Reshaping a nanobody against the pyruvate dehydrogenase complex repressor

Our target is the pyruvate dehydrogenase complex repressor of Gammaproteobacteria, or a portion of it: MAYSKIRQPKLSDVIEQQLEFLILEGTLRPGEKLPPERELAKQFDVSRPSLREAIQRLEAKGLLLRRQGGGTFVQSSLWQSFSDPAGGAALRPS

Our starting binder is a nanobody of 120 residues, numbered sequentially along its chain: QVQLQESGGGLVQPGGSLRLSCTASESISRFMLMGWYRQISGKERELVARIWPNGEYTDYSDSVKGRFTITRDNTKNTVYLQMNSLKRGDTAVYYCNAARITSGPVEEIWGQGTQVTVSS

Predicted structure:
């Protein structure tokens, strides 16, 4: 217990894990547009670089898609690639 | 339209405990960050504690670390603040706060506040 309190995760890791949680459980739906990065950073009281790093990692995982000048969207490809390497119908935990 | 209802405030002696509750009028599953702020008389509103969606990550102000614990129960649409070892300096109006993610702007919601008084 005491040892866990002297380590803190990086803020970008926390943001990434929490957004991933919302995407994978279906709270943030495929195709949904996230708020502008500036507003999201303000509401979470985090630096824009930390938020941007988290978004970039989620984009690299195929969970988000950033469009030039058009915002950030939850990727609709969740049904195909991440949980079914055989290429069949994807099964996802709820 | 979404409302946050605080409860559990009151008068307590130094060293005592209180548990604050904040219940939302709808599901909190889309609330990214929820937490408690307080306003000590004559000062600006300050962060007390906040909790992330899956409940594993929490953040506390230095003045309350080790004494206050925030928890989140999505099934009851409620966030709790357990306040132990209360001090006179904890006397304040405590406000629940949440940010709901929408497809547009982030929607920020505040409760009306609940008074906590720690008296000698």
């Amino acid at each position: 217990m005491a040892y866990s309190k002297i380590r803190q995760p990086k803020l970008s890791d926390v943001i990434e894990q929490q957004l991933e949680f919302l995407i994978l459980e279906g709270t943030l739906r495929p195709g949904e547009k996230l708020p502008p990065e500036r507003e999201l950073a303000k509401q979470f009281d985090v630096s824009r670089p930390s938020l941007r790093e988290a978004i970039q990692r989620l984009e690299a995982k195929g969970l988000l898609l950033r469009r030039q000048g058009g915002g950030t969207f939850v990727q609709s490809s969740l049904w195909q690639s991440f949980s079914d390497p055989a290429g069949g119908a994807a099964l996802r935990p709820s | 339209q979404v409302q946050l209802q605080e409860s559990g405030g009151g008068l307590v002696q130094p060293g005592g405990s209180l548990r604050l509750s904040c219940t939302a009028s709808e599901s909190i599953s889309r609330f990214m960050l929820m937490g408690w702020y307080r306003q000590i008389s004559g000062k600006e509103r300050e962060l007390v504690a906040r909790i992330w969606p899956n409940g594993e990550y929490t953040d506390y102000s230095d003045s309350v670390k080790g004494r206050f614990t925030i928890t989140r129960d999505n099934t009851k649409n409620t966030v709790y603040l357990q306040m132990n070892s209360l001090k006179r300096g904890d006397t304040a109006v405590y406000y629940c706060n949440a940010a709901r993610i929408t497809s547009g702007p982030v929607e920020e919601i505040w409760g009306q506040g609940t008074q906590v008084t720690v008296s000698s």

The site is largely helical. The target offers hydrophobic side chains such as Val14, Phe21, Leu22 and Phe44, polar ones such as Gln18 and Gln43, and loop residues including Leu28 and Pro35. At the outset, the binder's CDR1 lies against target Leu22, Thr27 and Phe44, CDR2 gathers around Val14 and Gln18, and CDR3 reaches Leu28, Pro35 and Gln43.

Every structure and binding verdict here comes from computation, with nothing measured. Each variant is built on the best design so far, the current lead, and compared with it.

1. We begin with serine in place of the binder's Gly55, in CDR2. The short version: likely better binding. Glycine has no lasting contact, while serine grazes target Val14 and Gln17. The pose also shifts: binder Arg30 leaves target Thr27 and Glu32, while binder Ser29 and Phe31 gain backbone hydrogen bonds to target Gln18. That reseating may matter more than serine's own touch. This becomes the current lead.

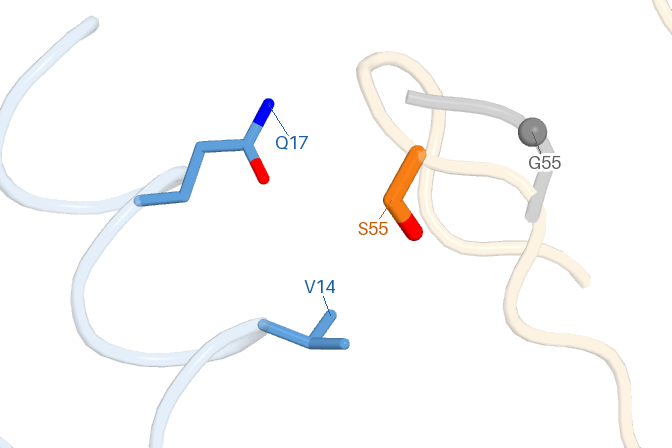
Serine in place of Gly55 near target Val14 and Gln17, with the old binder laid onto the new pose (old side chain gray, new orange, target residues blue). In every panel, a dashed line is a polar contact in that particular model; the text counts only contacts that most of the models share.

2. Next come tyrosine in place of the binder's Leu33, valine in place of Trp52, methionine in place of Tyr57 and threonine in place of Val106. There is reason to expect much weaker binding. No reliable pose emerges. In the lead, Trp52 covers target Leu11, Val14, Ile15 and Val46, with Tyr57 also on Leu11 and Val14. Removing both rings plausibly uncovers that hydrophobic patch, though no substitution is isolated.

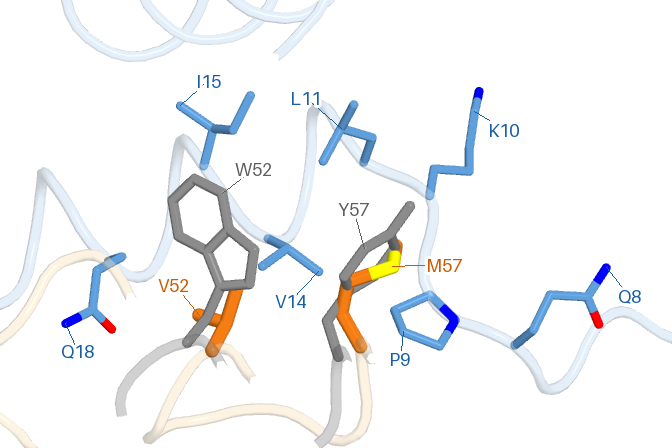
Methionine in place of Tyr57 and valine in place of Trp52, with target Pro9, Leu11, Val14 and Ile15.

3. In the binder's CDR3, take leucine in place of Ala99 and lysine in place of Pro105. We'd expect binding stronger than the current lead's. Alanine only brushes target Phe44, whereas the longer leucine rests against it, although binder Leu33 loses that contact. Lysine lightly meets target Pro35 and Glu39, where proline had no stable partner. Added nonpolar contact or favorable charge could be responsible. Both substitutions carry forward.

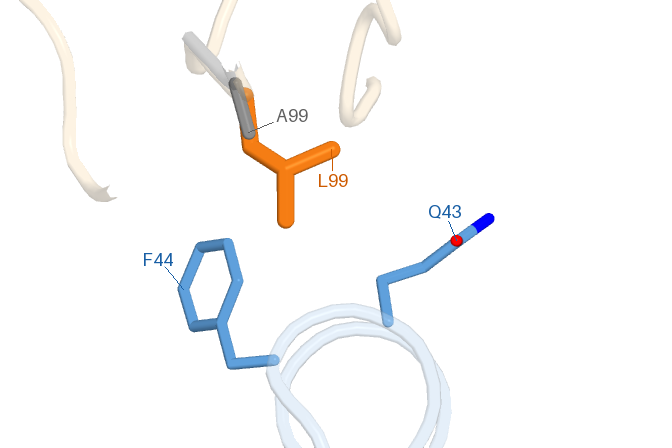
Leucine in place of Ala99, beside target Gln43 and Phe44.

4. Now look at serine in place of the binder's Arg30, in CDR1. The predicted call is no real change in binding. Arginine's salt bridge with target Glu25 gives way to faint contact with Leu22 and Thr27. The bridge seems dispensable, perhaps because water competes well for such charges. The lead keeps arginine.

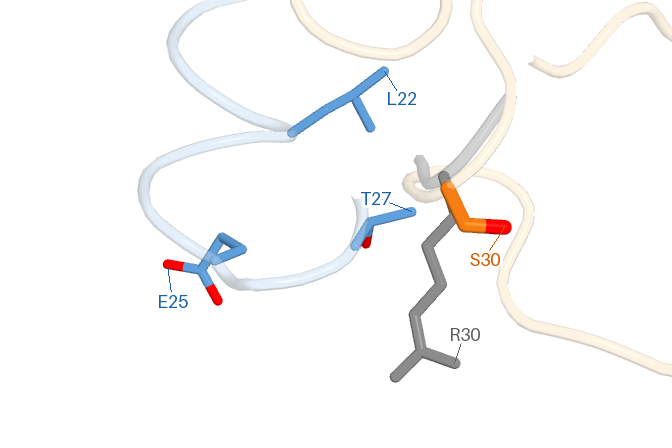
Serine in place of Arg30, with target Leu22, Glu25 and Thr27.

5. This variant has isoleucine in place of the binder's Met32, valine in place of Ser55, histidine in place of Thr58 and lysine in place of Val106. In short, binding is likely much worse. Isoleucine keeps target Phe44 but loses methionine's reach to Leu19 and Leu22. Lysine keeps target Gln43 but gives up Pro35 and Phe44. Val55 gains packing, while His58 finds no regular partner. Lost hydrophobic cover may outweigh the gain, and the lead stands.

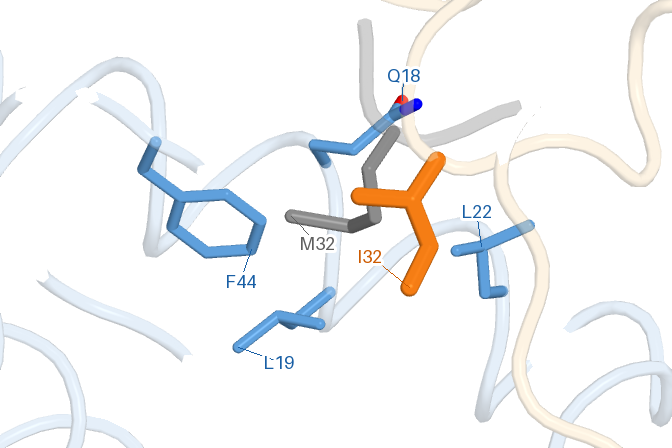
Isoleucine in place of Met32, with target Gln18, Leu19, Leu22 and Phe44.

6. Consider aspartate in place of the binder's Met32, alone. There is reason to expect that this makes binding far weaker. Methionine lies among target Gln18, Leu19, Leu22 and Phe44. Aspartate trades all that for a backbone hydrogen bond to target Gln43, and the pose moves, breaking CDR1 bonds to Gln18. A carboxylate is costly to strip of water and probably suits this greasy spot poorly. Methionine stays.

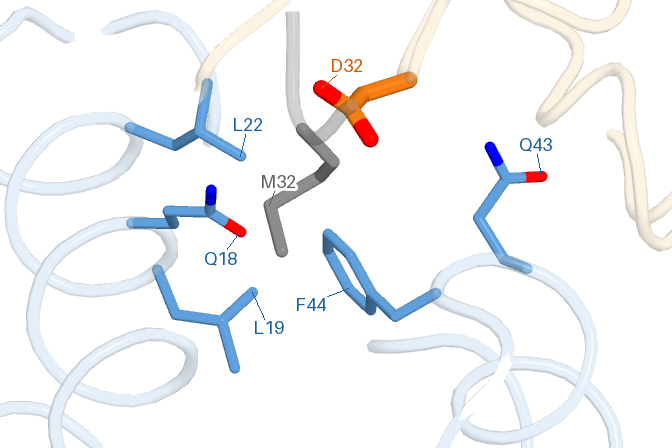
Aspartate in place of Met32, with target Leu19, Leu22, Gln43 and Phe44.

7. With alanine in place of the binder's Asn54, in CDR2, we'd expect binding on par with the current lead's. Asparagine hydrogen-bonds to target Gln18 and has a backbone bond to Gln17. Alanine instead makes a backbone bond to Gln18 and nestles against Gln18 and Phe21. The amide appears replaceable, but the lead is unchanged.

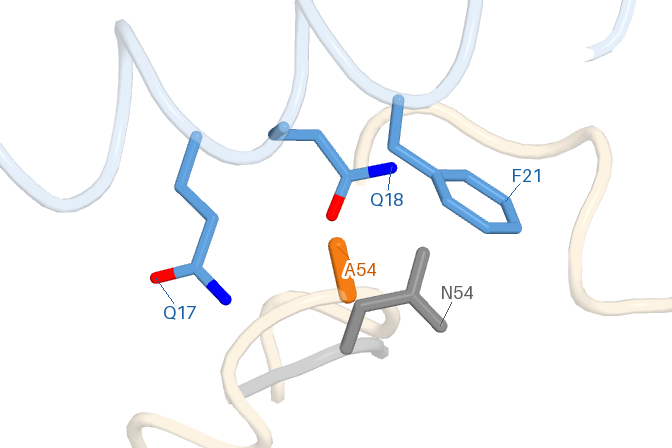
Alanine in place of Asn54, with target Gln17, Gln18 and Phe21.

8. We turn to isoleucine in place of the binder's Val106, in CDR3. The prediction is essentially unchanged binding. Valine sits against target Pro35, Gln43 and Phe44, and the extra carbon adds Glu39 and Leu40. There seems to be room here, but wider contact brings no evident reward, so valine remains.

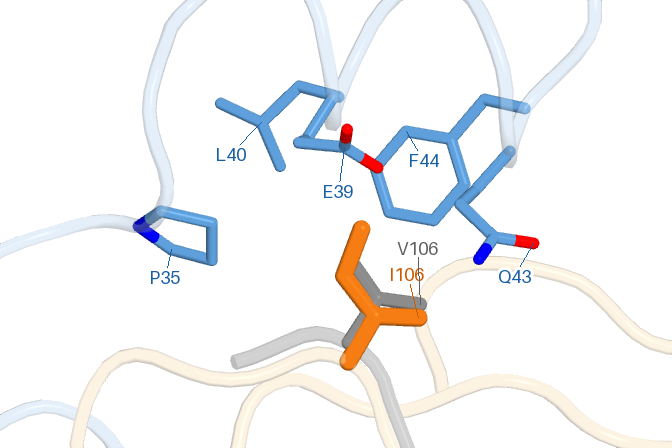
Isoleucine in place of Val106, with target Pro35, Glu39, Leu40, Gln43 and Phe44.

9. Here the binder takes leucine in place of Asn54, lysine in place of Tyr57, isoleucine in place of Gly104 and valine in place of Lys105. The short version: likely worse binding. Leu54 keeps contact with target Gln18, Ile104 gains a main-chain hydrogen bond with target Lys33, and Val105 no longer reaches target Glu39. Lys57 holds target Val14 but loses Gln8 and Leu11. The missing aromatic ring is one plausible cause, and none of this is kept.

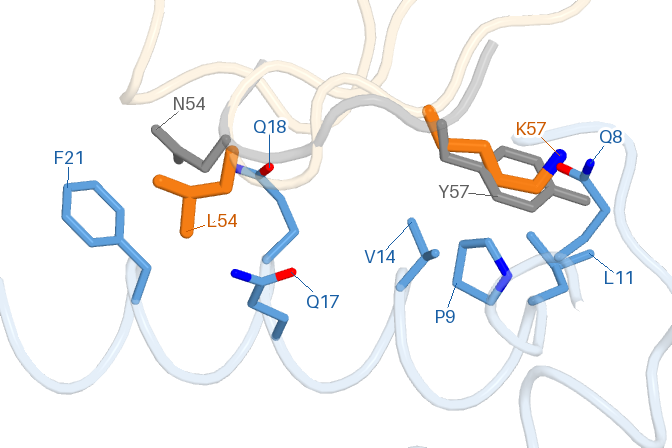
Leucine in place of Asn54 and lysine in place of Tyr57, with target Leu11, Val14, Gln18 and Phe21.

10. Next are aspartate in place of the binder's Ser29, glycine in place of Arg30, proline in place of Phe31 and aspartate in place of Tyr57. There is reason to expect far weaker binding. The complex has no dependable pose. In the lead, Ser29 and Phe31 make backbone hydrogen bonds to target Gln18. Glycine and proline could reshape that loop, while Asp57 offers a charge to hydrophobic target Leu11 and Val14. We cannot separate these effects, and the lead holds.

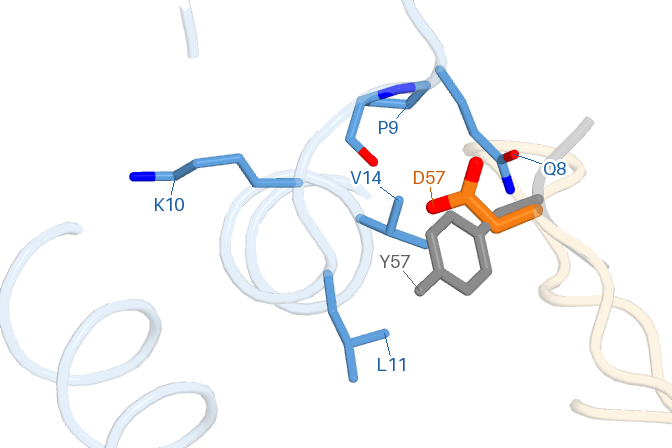
Aspartate in place of Tyr57 near target Pro9, Leu11 and Val14, with the variant laid onto the earlier design's pose.

11. Now take valine in place of the binder's Met32, threonine in place of Pro53, aspartate in place of Glu56 and isoleucine in place of Val106. We'd expect stronger binding than the current lead's. Threonine hydrogen-bonds to target Gln18, where proline had no lasting contact. Val32 retains just target Phe44, Ile106 adds Glu39 and Leu40 but leaves Phe44, and position 56 stays clear of the target. Binder Leu33 regains Phe44 as Leu99 loosens from it. Since Ile106 alone was neutral, the new hydrogen bond is a tempting explanation, though unproven. All four carry forward.

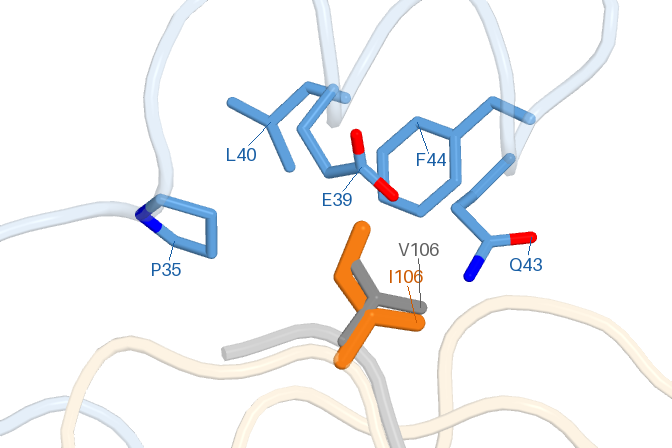
Isoleucine in place of Val106, shown with target Pro35, Glu39, Leu40, Gln43 and Phe44.

12. Let's look at leucine in place of the binder's Phe31, valine in place of Tyr57, arginine in place of Ser103 and isoleucine in place of Gly104. The predicted call is sharply reduced binding. Leu31 preserves the backbone bond to target Gln18, Arg103 skims the target loop from Glu32 to Pro35, and Ile104 leans on target Lys33. Val57 exchanges target Leu11 for Pro9, and binder Trp52 loses Leu11 too. Uncovering that leucine may contribute, and the lead stays.

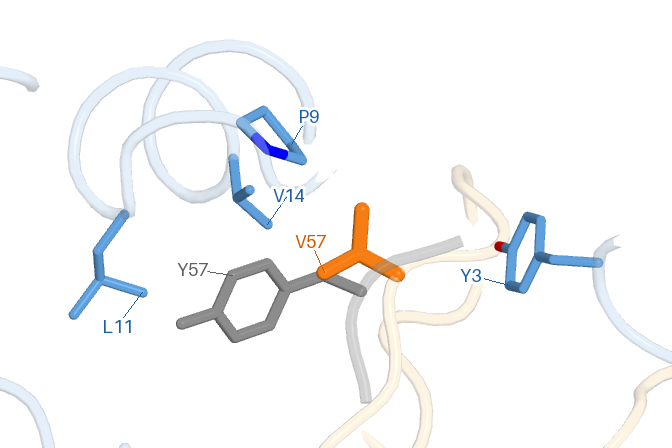
Valine in place of Tyr57, with target Pro9, Leu11 and Val14.

13. In the binder's CDR2, we try glutamate in place of Trp52 and aspartate in place of Ser55. Put briefly, binding is likely far worse. No credible pose is found. The lead's tryptophan spans target Leu11, Val14, Ile15, Gln18, Phe44 and Val46, while its serine grazes Val14, Gln17 and Gln18. Two carboxylates probably make poor partners for so nonpolar a surface. Neither is adopted.

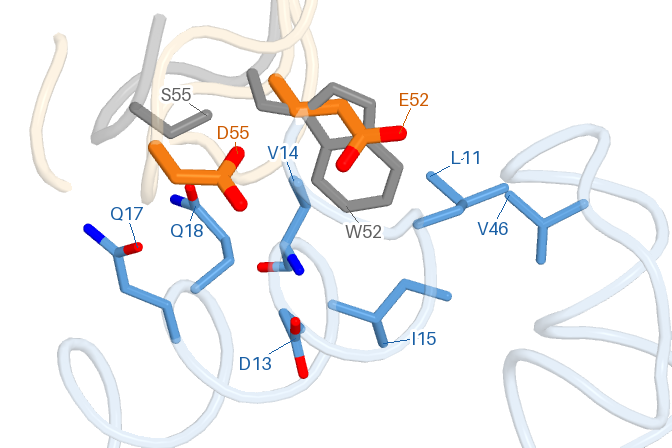
Glutamate in place of Trp52 and aspartate in place of Ser55 near target Leu11, Asp13, Val14 and Ile15, with the variant laid onto the earlier design's pose.

14. In the binder's CDR3, consider tryptophan in place of Leu99 and leucine in place of Ile101. There is reason to expect weaker binding. Tryptophan presses on target Gln43, where leucine only brushed Gln43 and Phe44. Leu101 keeps target Leu28 and Pro35 and adds Leu40 and Phe44. These fuller contacts don't account for the decline, and the lead is retained.

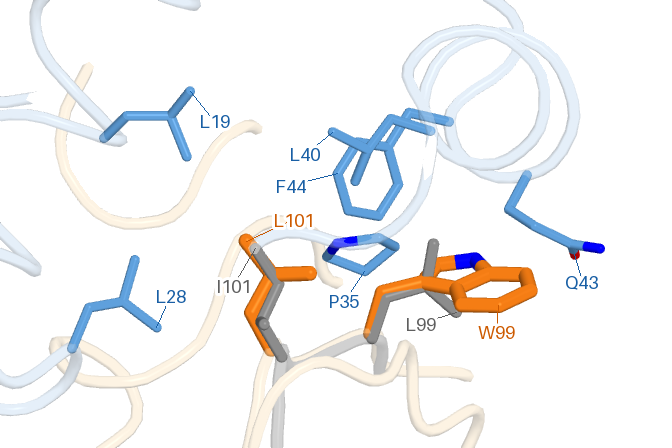
Leucine in place of Ile101 and tryptophan in place of Leu99, with target Leu28, Pro35, Leu40, Gln43 and Phe44.

15. This variant has serine in place of the binder's Arg30, isoleucine in place of Val32, valine in place of Asn54 and arginine in place of Lys105. We'd expect binding far weaker than the current lead's. The nanobody docks differently. Position 54 leaves target Gln17, Gln18 and Phe21 for Lys42 and Gln43, and position 32 swaps Phe44 for a backbone bond to Gln43. Ser30 and Arg105 have no persistent contacts. The new seat appears poorer, but no single substitution can be blamed. We keep the lead.

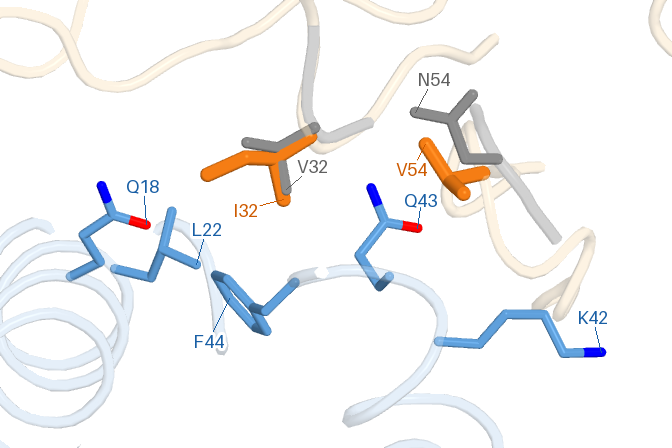
Valine in place of Asn54 and isoleucine in place of Val32, with target Gln18, Lys42, Gln43 and Phe44, and the old binder laid onto the new pose.

16. We look next at arginine in place of the binder's Leu33, in CDR1, and glutamate in place of Leu99, in CDR3. The prediction is reduced binding. Arginine still lies on target Phe44 and bonds to the backbone of Gln43, while glutamate turns a light touch on Gln43 into a hydrogen bond. Those bonds may not repay the cost of bringing charges beside a hydrophobic ring. Both leucines stay.

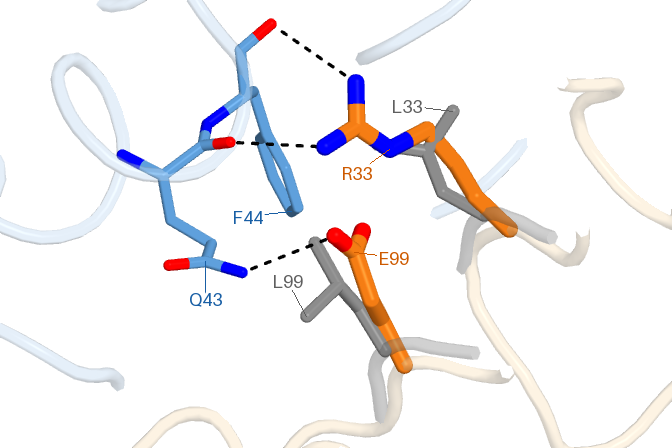
Arginine in place of Leu33 and glutamate in place of Leu99, with target Gln43 and Phe44.

17. Take leucine in place of the binder's Val32, tyrosine in place of Asn54, threonine in place of Ser55 and valine in place of Ile101. The short version: likely much worse binding. Leu32 adds target Gln18 and Leu22, Tyr54 loses the backbone bond to Gln17, Thr55 rests on Gln17, and Val101 trades Pro35 for Phe44. Binder Ser29, Leu33 and Tyr57 lose target Phe21, Phe44 and Leu11, respectively. These scattered losses suggest a poorer overall fit, and the lead stands.

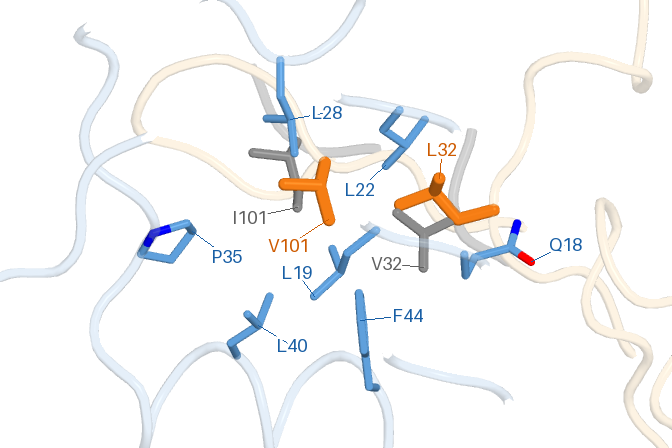
Valine in place of Ile101 and leucine in place of Val32, with target Leu22, Leu28, Pro35 and Phe44.

The best design overall is variant 11, with a confidently modelled interface and predicted binding far stronger than the start's. It carries Val32, Thr53, Ser55, Asp56, Leu99, Lys105 and Ile106: QVQLQESGGGLVQPGGSLRLSCTASESISRFVLMGWYRQISGKERELVARIWTNSDYTDYSDSVKGRFTITRDNTKNTVYLQMNSLKRGDTAVYYCNALRITSGKIEEIWGQGTQVTVSS

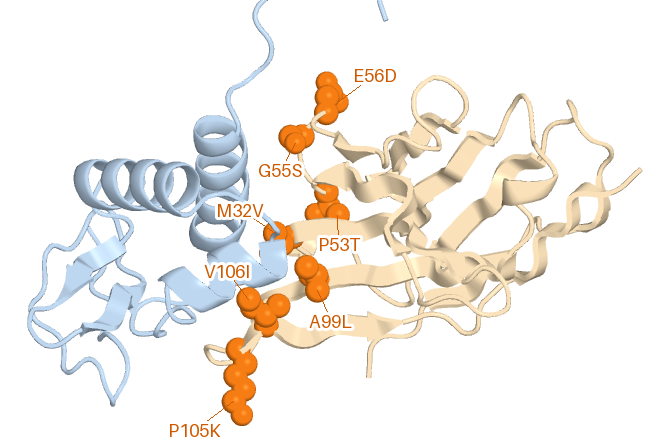
The whole final complex, with the target pale blue, the binder pale orange and side chains that differ from the start as orange spheres.

So what does this target want? The predictions favor aromatic cover over its Leu11, Val14, Ile15 and Val46 patch, supplied by binder Trp52 with help from Tyr57. Every variant replacing either fares worse, though always alongside other substitutions. They also favor hydrogen bonds to target Gln18, from binder Thr53 and through backbone bonds at Phe31 and Asn54, with a small serine at 55.

Around target Phe44, the predictions favor modest nonpolar side chains, namely binder Val32, Leu33 and Leu99. Binder Ile101 covers target Leu28 and Pro35, and valine or isoleucine at 106 covers Pro35 and Gln43. The binder's Arg30 and Asn54 side chains each look replaceable by something small.

What they disfavor is charge against the hydrophobic patches, most clearly aspartate at binder position 32, and combinations that strip away the CDR2 rings or remodel CDR1. Extra contacts alone do not ensure better predicted binding.